# Shaping a minibinder for a DUF4258 protein

The target is a DUF4258 domain-containing protein from a Methanophagales archaeon: MLTETIVDRFNREIRFTRERWDYIVSKRPIMSEYKNQFIDTIKEPELIKTSVYDPEVVLYYKHFKNILGGKYMVTVIKMNTDRFVLTGYISDRIKEGDVIWRKD

The starting minibinder has 93 residues: MEKYGFVAEIEIYKDENGETKYKLTYVPKELPDGTFIFESVPADTEEEAKKLIEKAKKVKKEFEKKHPDYKNWVVIGSVNDGDDEDPFIINLN

Folding the sequences together gives this model.
């Protein structure tokens, strides 16, 4: 099983497996066109919010003009001692939840 | 090095009539080249969803045996609102 580790802007190692990417694409085939933006959102997010259902799950947001005329890439990460990508999707909106970090 | 894996995801969503529905996607067969094939199983009731959780437990046990160096095989839940997802970890241990 191939595994990729992405270091985010806070120098945290986040595991992102081939299995996880394949699953994300299987649910939303359009994501296959935006893997670079998905990874970039982990590396250089613009906003980070917590999940309303799990305080250790965070959503990284970044806006891209070249995604369907301007949309957010959303990467969802479990943040504990073992950090890993859960899922990802493209959205028009920023979900409710506590903002824990925002780019100045 | 501690490794993790995914064995299943349970999606919780509202259908067009506002009724709560469930869909299980679980880690399928691992092909010889390490590629996974994924399957989805819908559920219309809480009882069917409970059966899907039992399937997830079996898949977890099978993957733990096959990959003994992985200690954190997980099942995730996701409450969906249209295309937006809000995932959480389901602890089946």
């Amino acid at each position: 099983m191939l595994t990729e580790t992405i270091v985010d802007r806070f120098n945290r190692e986040i595991r992102f497996t081939r299995e996880r990417w394949d699953y994300i694409v299987s649910k939303r085939p359009i994501m296959s066109e935006y893997k670079n933006q998905f990874i970039d959102t982990i590396k250089e997010p613009e906003l980070i919010k917590t999940s309303v259902y799990d305080p250790e799950v965070v959503l990284y947001y970044k806006h891209f003009k070249n995604i369907l005329g301007g949309k957010y890439m959303v990467t969802v990460i479990k943040m504990n001692t073992d950090r890993f990508v859960l899922t990802g999707y493209i959205s028009d909106r920023i979900k409710e939840g506590d903002v824990i970090w925002r780019k100045d | 090095m501690e490794k993790y894996g995914f064995v299943a995801e349970i999606e919780i969503y509202k259908d067009e009539n506002g009724e709560t529905k469930y869909k299980l996607t679980y880690v399928p067969k691992e092909l010889p080249d390490g590629t996974f094939i994924f399957e989805s199983v819908p559920a219309d009731t809480e009882e069917e969803a409970k059966k899907l959780i039992e399937k997830a437990k079996k898949v977890k046990k099978e993957f733990e045996k096959k990959h003994p160096d992985y200690k954190n095989w997980v099942v995730i839940g996701s409450v969906n609102d249209g295309d937006d997802e809000d995932p959480f970890i389901i602890n089946l241990n």

The site spans two regions of the target. A helical patch presents E19, R20, D22, Y23 and K27 to the binder's first two strands and nearby loops. A second surface combines the strand residues V76, L86 and Y89 with a loop from S51 to D54, bordered by the basic K78, R93 and K95. It receives much of binder segment 76–89.

All structures here are predicted, and each verdict on binding is computed from them rather than measured. Every variant is compared with the parent sequence, meaning the best design up to that point.

## 1. T25L

Would T25L tighten or loosen the grip on the target? Loosen it greatly, the prediction says. Binder T25, in the second strand, rests against target Y23. With leucine there, the binder cannot be placed reliably. Threonine is compact and β-branched, which suits a strand, so the longer leucine may crowd Y23 or unsettle the sheet. T25 stays.

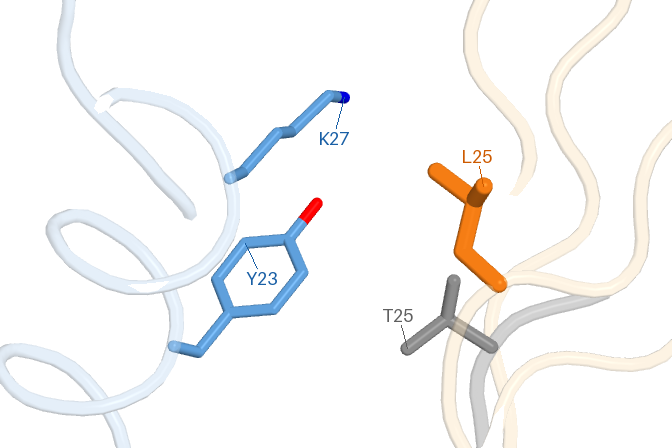
T25L beside target Y23 and K27, with the old side chain in gray, the new one in orange and target residues in blue. The close-ups each come from a single predicted structure, whose polar contacts are dashed; the text goes by what most predictions agree on, which may be fewer bonds.

## 2. F6A, F36Y, D83E and D86I

Would you expect F6A, F36Y, D83E and D86I to loosen this binder's hold? No, together they are predicted to tighten it.

In the binder's loops, F6 lies against target R20 and L86, whereas A6 only grazes E19 and R20. Binder Y36 keeps target E19 but gives up M1. Position 83 trades a backbone hydrogen bond to target R28 for a salt bridge with R93, which binder D84 relinquishes. In the fifth strand, I86 exchanges aspartate's hydrogen bonds to target S51 and V52, and its contact with K95, for nonpolar contact with V52 and Y53.

Elsewhere, binder Y4 reaches target K78, binder E9 pairs with target R20, and binder P87 gains a backbone hydrogen bond to target S51. No single change can take the credit, and all four enter the parent sequence.

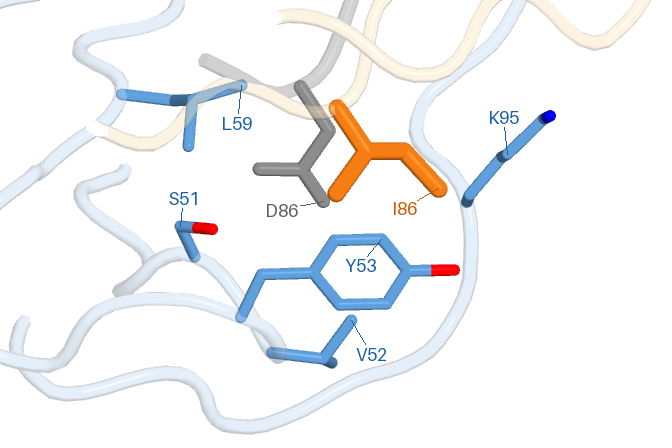
D86I with target S51, V52, Y53, L59 and K95.

## 3. T35S, Y36L, V79F and I89V

Does the variant with T35S, Y36L, V79F and I89V outperform the parent sequence at binding? No, it is predicted to underperform badly. In the parent, loop residue T35 skims target R18 and D22, and binder Y36 meets target E19. On the binder's strands, V79 touches target Y53, while I89 contacts target L86 and makes a backbone hydrogen bond to D54. The variant yields no dependable complex, so the fault cannot be localized. It is dropped.

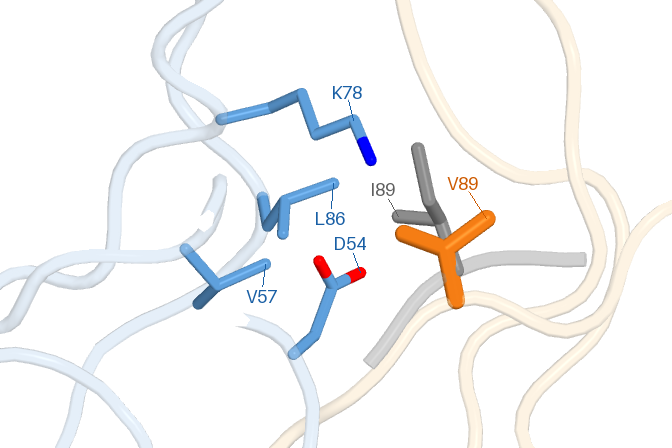
I89V with target D54, V57, K78 and L86.

## 4. V74D

Would V74D strengthen or weaken the grip? Weaken it sharply, by prediction. Binder V74 sits in a loop with no steady target contact, yet aspartate leaves the binding arrangement uncertain. Lost contacts cannot explain this, though a charge may be costly in nonpolar surroundings. Valine is retained.

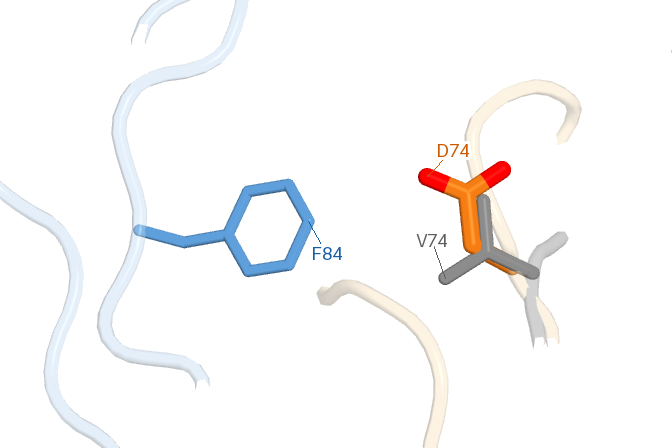
V74D near target F84.

## 5. V79M

Would you expect V79M to loosen the hold? Yes, the modelled hold is far looser. Either side chain reaches target Y53 from the binder's fourth strand. Farther off, binder Y4 loses target K78 and binder E9 loses target R20. The local contacts do not explain so large a drop, but flexible methionine may brace the strand less well than valine. The parent keeps V79.

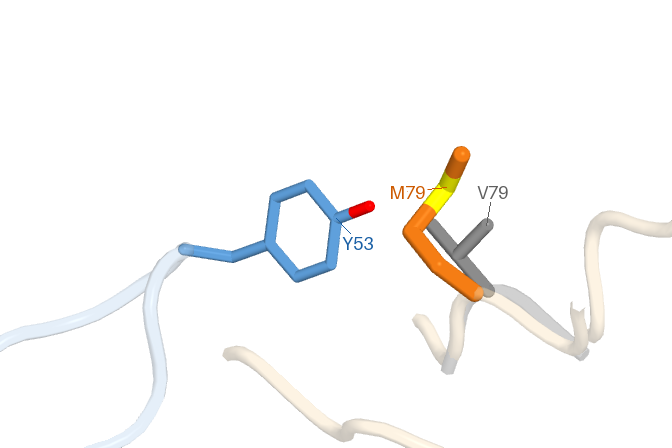
V79M beside target Y53.

## 6. P87L

Does the P87L variant bind better than the parent sequence? No, it is computed to do far worse. Binder P87, in the fifth strand, nestles among target S51, V57, L59 and V76, with a backbone hydrogen bond to S51. Leucine gives no trustworthy placement. Since it is also nonpolar, proline's compact shape or backbone restraint probably matters here. Proline remains.

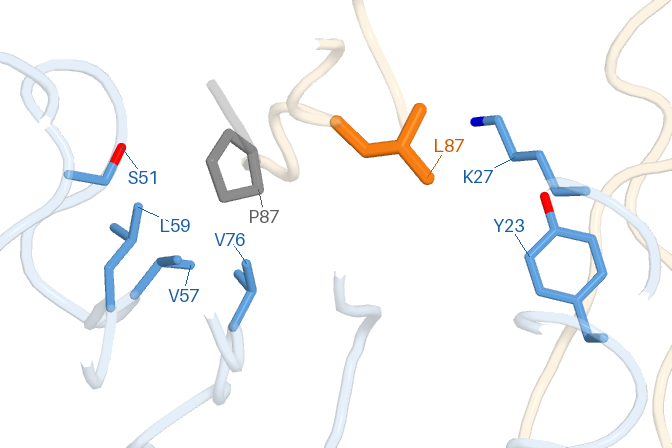
P87L with target Y23, K27, S51, V57, L59 and V76.

## 7. K3E

Would K3E tighten or loosen the grip? Loosen it, according to the prediction. Binder loop residue K3 brushes target D82, while E3 finds no lasting partner, perhaps because like charges repel. Binder T35, Y36 and Y70 gain contacts with target R18, D22 and M1, respectively, but binder Y4, E9 and P87 lose contacts with target K78, R20 and S51. The change is not kept.

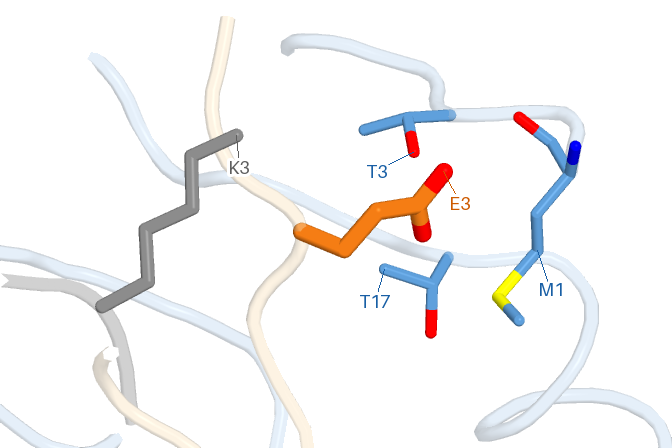
K3E with target M1, T3 and T17, the old binder laid onto the new pose.

## 8. E2L, F63Y, Y70W and F88L

Would you expect E2L, F63Y, Y70W and F88L to weaken the hold? Yes, the predicted hold weakens greatly, and no credible complex emerges. The original binder residues engage lightly at most: E2 with target D82, Y70 with target M1 and R15, and F88 with target Y53, D54 and V57. F63, in the binder's helix, has no persistent target contact. Such slight contacts do not explain the loss, which may involve the binder's own fold. The parent stands.

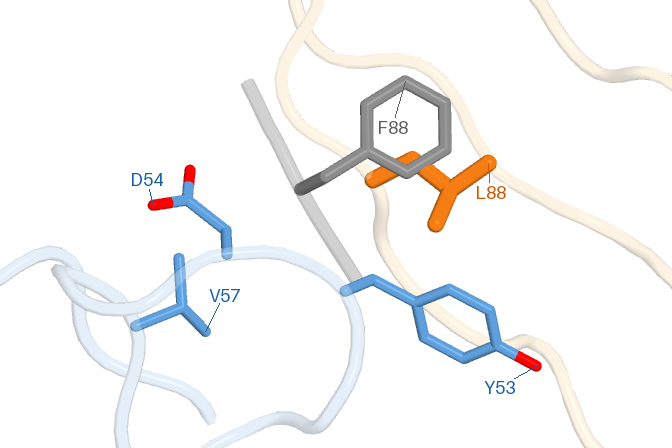
F88L with target Y53, D54 and V57.

## 9. I89P

Does I89P outperform the parent sequence? No, its predicted binding falls far short. Binder I89, in the fifth strand, leans on target L86 and forms a backbone hydrogen bond to target D54. Proline lacks an amide hydrogen and tends to distort strands, which may be why this variant has no well-defined position on the target. I89 stays.

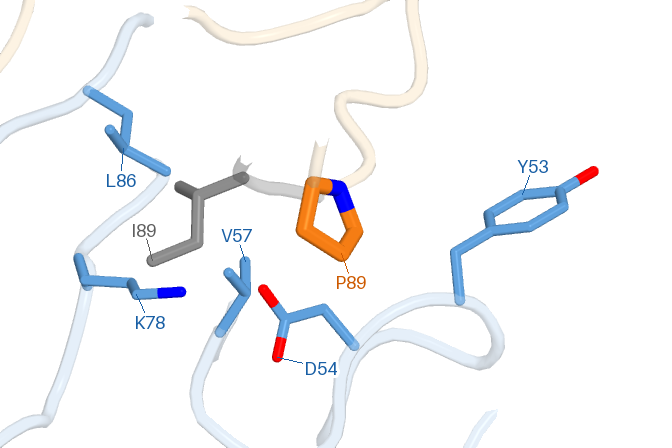
I89P with target Y53, D54, V57, K78 and L86.

## 10. E2R

Would E2R firm up or slacken the grip? Slacken it considerably, in the model. In the binder's opening loop, arginine only grazes target D82, just as glutamate does, so the opposite charge earns no salt bridge. Binder Y4, E9 and P87 lose contacts with target K78, R20 and S51, though the cause of the drop is unclear. E2 is retained.

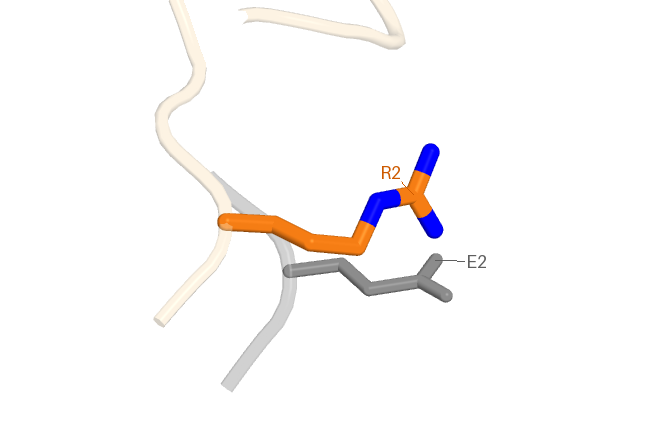
E2R, with no target residue close enough to be drawn.

## 11. E85Y

Would you expect E85Y to loosen the hold? No, the predicted hold tightens. Binder E85, in the fifth strand, forms salt bridges with target K27 and R28 and a backbone hydrogen bond to Y89. Tyrosine gives these up while still lying against target Y89, so an aromatic ring may suit this surface better than a charge.

Shifts elsewhere may contribute. Binder K3, T35 and Y36 gain contacts with target R15, R18 and D22, while binder E9 loses target R20 and binder P87 sits less snugly against target S51. Y85 joins the parent sequence.

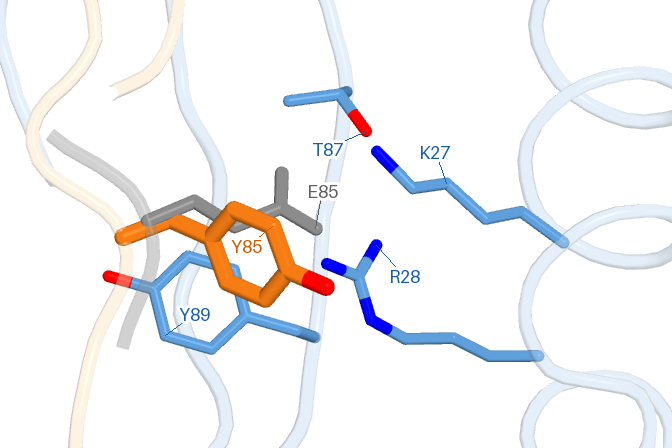
E85Y with target K27, R28, T87 and Y89.

## 12. F38M, F63R, P87N and I89M

Does the variant with F38M, F63R, P87N and I89M outperform the parent sequence? No, it is predicted to bind far more weakly, with no reliable docking. Binder loop residue F38 normally covers target D22, Y23 and S26. Binder P87 fits against target V57, L59 and V76, binder I89 meets target K78 and L86, and binder F63 has no steady target partner. Losing proline is a plausible cause, given P87L, but this variant does not isolate it. None of the changes is kept.

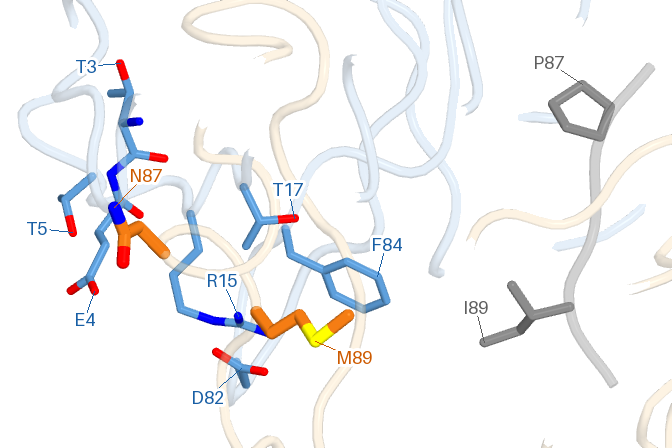
P87N and I89M, the variant laid onto the earlier design's pose, with target T3, E4, T5, R15, T17, D82 and F84.

## 13. G34K, V79L, D81E and Y85I

Would G34K, V79L, D81E and Y85I tighten or loosen the grip? Loosen it severely, by prediction, leaving the complex unresolved. In the parent's loops, G34 skims target R18 and D22, and D81 skims target K95. On its strands, V79 and Y85 meet target Y53 and Y89. Reshaping the side chains against those tyrosines could hurt, as could losing glycine's flexibility, but the effects cannot be separated. The parent is unchanged.

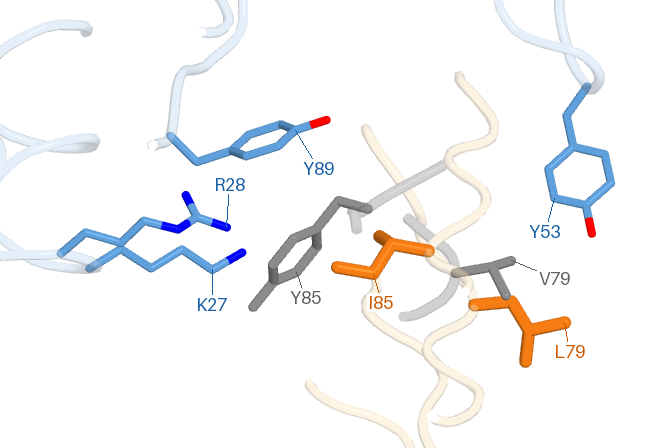
Y85I and V79L, the variant laid onto the earlier design's pose, with target K27, R28, Y53 and Y89.

## 14. I86E

Would you expect I86E to loosen the hold? No, it is computed to tighten it. Binder I86 lies against target V52 and Y53. Glutamate preserves that packing, adds salt bridges to target K49 and K95, and hydrogen-bonds to the V52 backbone. Its extra length over the starting aspartate probably helps it reach the lysines. Binder K3, Y4 and E9 lose packing against target R15, K78 and Y23, but E86 is carried forward.

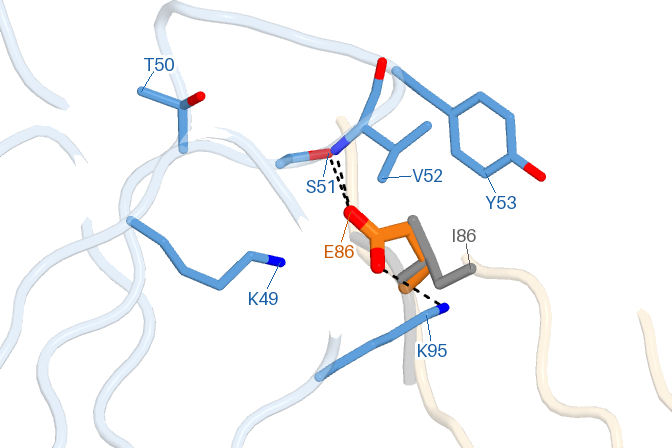
I86E with target K49, T50, S51, V52, Y53 and K95.

## 15. F38Y

Does the F38Y variant outperform the parent sequence at binding? No, it underperforms in the prediction. Binder F38 spreads across target E19, D22, Y23 and S26. Tyrosine replaces the E19 packing with hydrogen bonds to E19 and the backbone of E19 and Y23. Meanwhile, binder Y85, F88 and I89 lose contacts with target T87, D54 and V57. Accommodating the hydroxyl may shift the binder at the expense of its fifth strand. Phenylalanine stays.

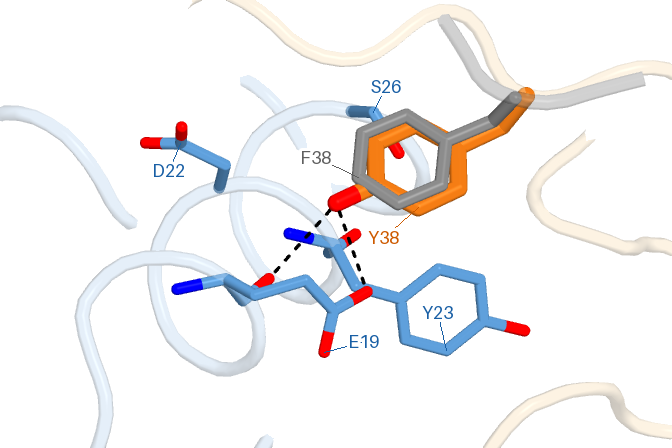
F38Y with target E19, D22, Y23 and S26.

## 16. E11D

Would E11D strengthen or weaken the grip? Weaken it by a wide margin, as modelled. Either acid forms a salt bridge from the binder's first strand to target K27, and binder E9 even gains packing against target Y23. The contacts leave the result unexplained, although aspartate is shorter and generally less suited to strands. E11 remains.

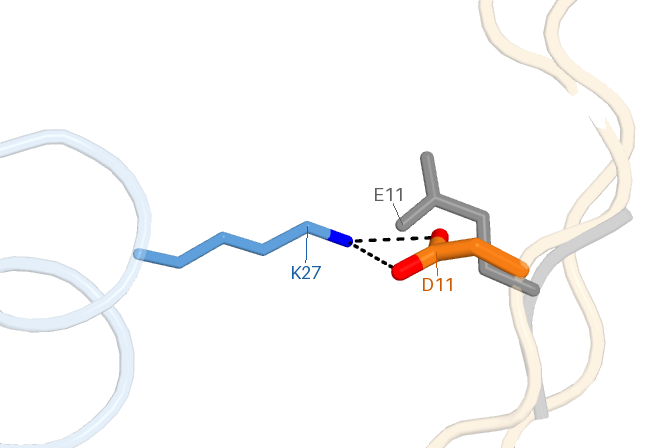
E11D beside target K27.

## 17. V27P

Would you expect V27P to loosen the hold? Yes, the predicted loss is large. Binder loop residue V27 rests on target E19, whereas proline makes no steady contact. Binder P28 meets E19 instead, binder Y36 gains target D22, and binder A6 leaves target R20. Consecutive prolines may force the loop into a less suitable shape. The change is discarded.

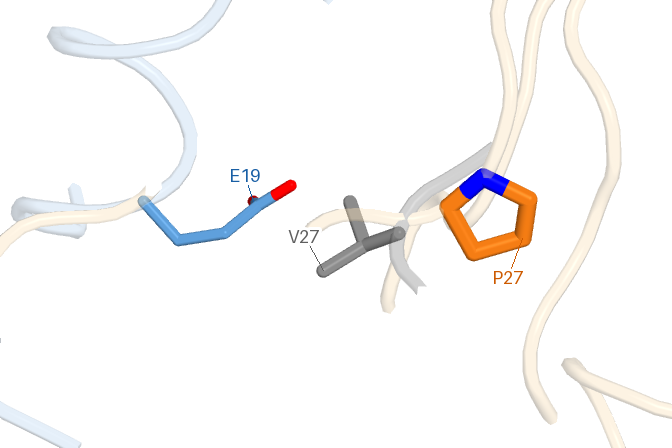
V27P near target E19.

## 18. E2Q

Does E2Q outperform the parent sequence? No, its computed binding is far poorer. Binder E2 now lies against target L2 and T17, while glutamine only brushes target R15 and D82. Binder Y36 and Y70 pick up target M1. As with E2R, removing the negative charge may be what hurts, though no salt bridge to the target accounts for it. E2 stays.

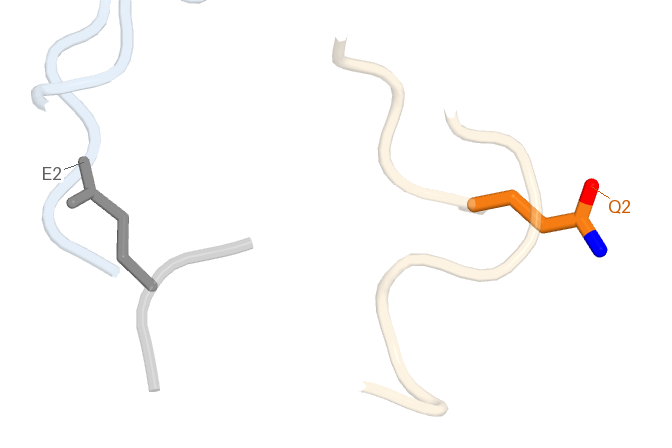
E2Q, the old binder laid onto the new pose, with no target residue close enough to be drawn.

## 19. Y4E, E11G, Y36F and F38M

Would Y4E, E11G, Y36F and F38M tighten or loosen the grip? Loosen it drastically, the prediction says, and no convincing complex forms. Binder loop residues Y4, Y36 and F38 all touch target E19, while binder E11 pairs with target K27. An acid near E19, a lost salt bridge and a missing ring on the target helix are all possible causes. The variant is set aside.

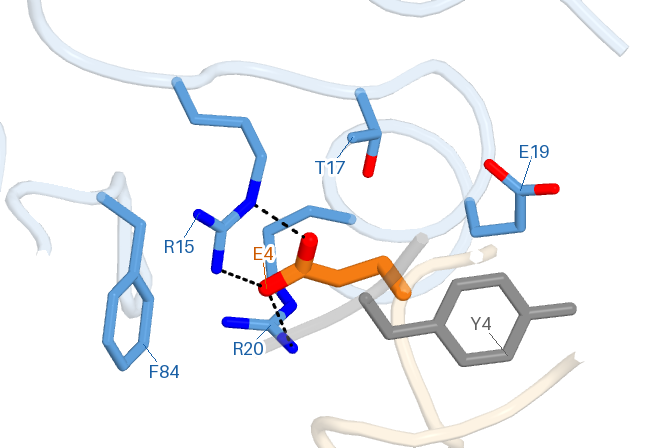
Y4E with target R15, T17, E19, R20 and F84.

## The resulting design

Variant 14 is the best overall and is predicted to bind far better than the start. It carries F6A, F36Y, D83E, E85Y and D86E, the last reached by way of isoleucine.

Its sequence is: MEKYGAVAEIEIYKDENGETKYKLTYVPKELPDGTYIFESVPADTEEEAKKLIEKAKKVKKEFEKKHPDYKNWVVIGSVNDGEDYEPFIINLN

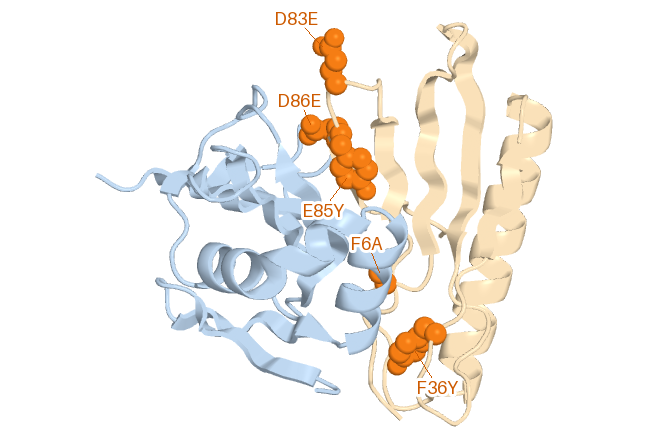
The whole final complex, with the target in pale blue, the binder in pale orange and side chains that differ from the start as orange spheres.

## What this target wants

The predictions favor a closely fitted fifth strand on the binder. That means tyrosine at 85 against target T87 and Y89, glutamate at 86 reaching target K49 and K95, and compact proline at 87 against target V57 and V76. Isoleucine at 89 supplies packing and a backbone hydrogen bond to target D54. Nearby, binder V79 and F88 meet target Y53, with valine preferred over methionine at 79.

Against the target's helical patch, the favored binder has phenylalanine at 38, compact threonine at 25, valine at 27 and glutamate at 11, which joins binder E9 in pairing with target K27. The predictions also favor keeping binder E2, K3 and V74. Binder A6, Y36 and E83 are supported only as part of a group.

They argue against new prolines at binder positions 27 and 89, an acid at 74, longer side chains at 25 and 79, and altered charges at 2 and 3. Even conservative changes deserve caution, since a preserved salt bridge or added hydrogen bonds can accompany weaker predicted binding.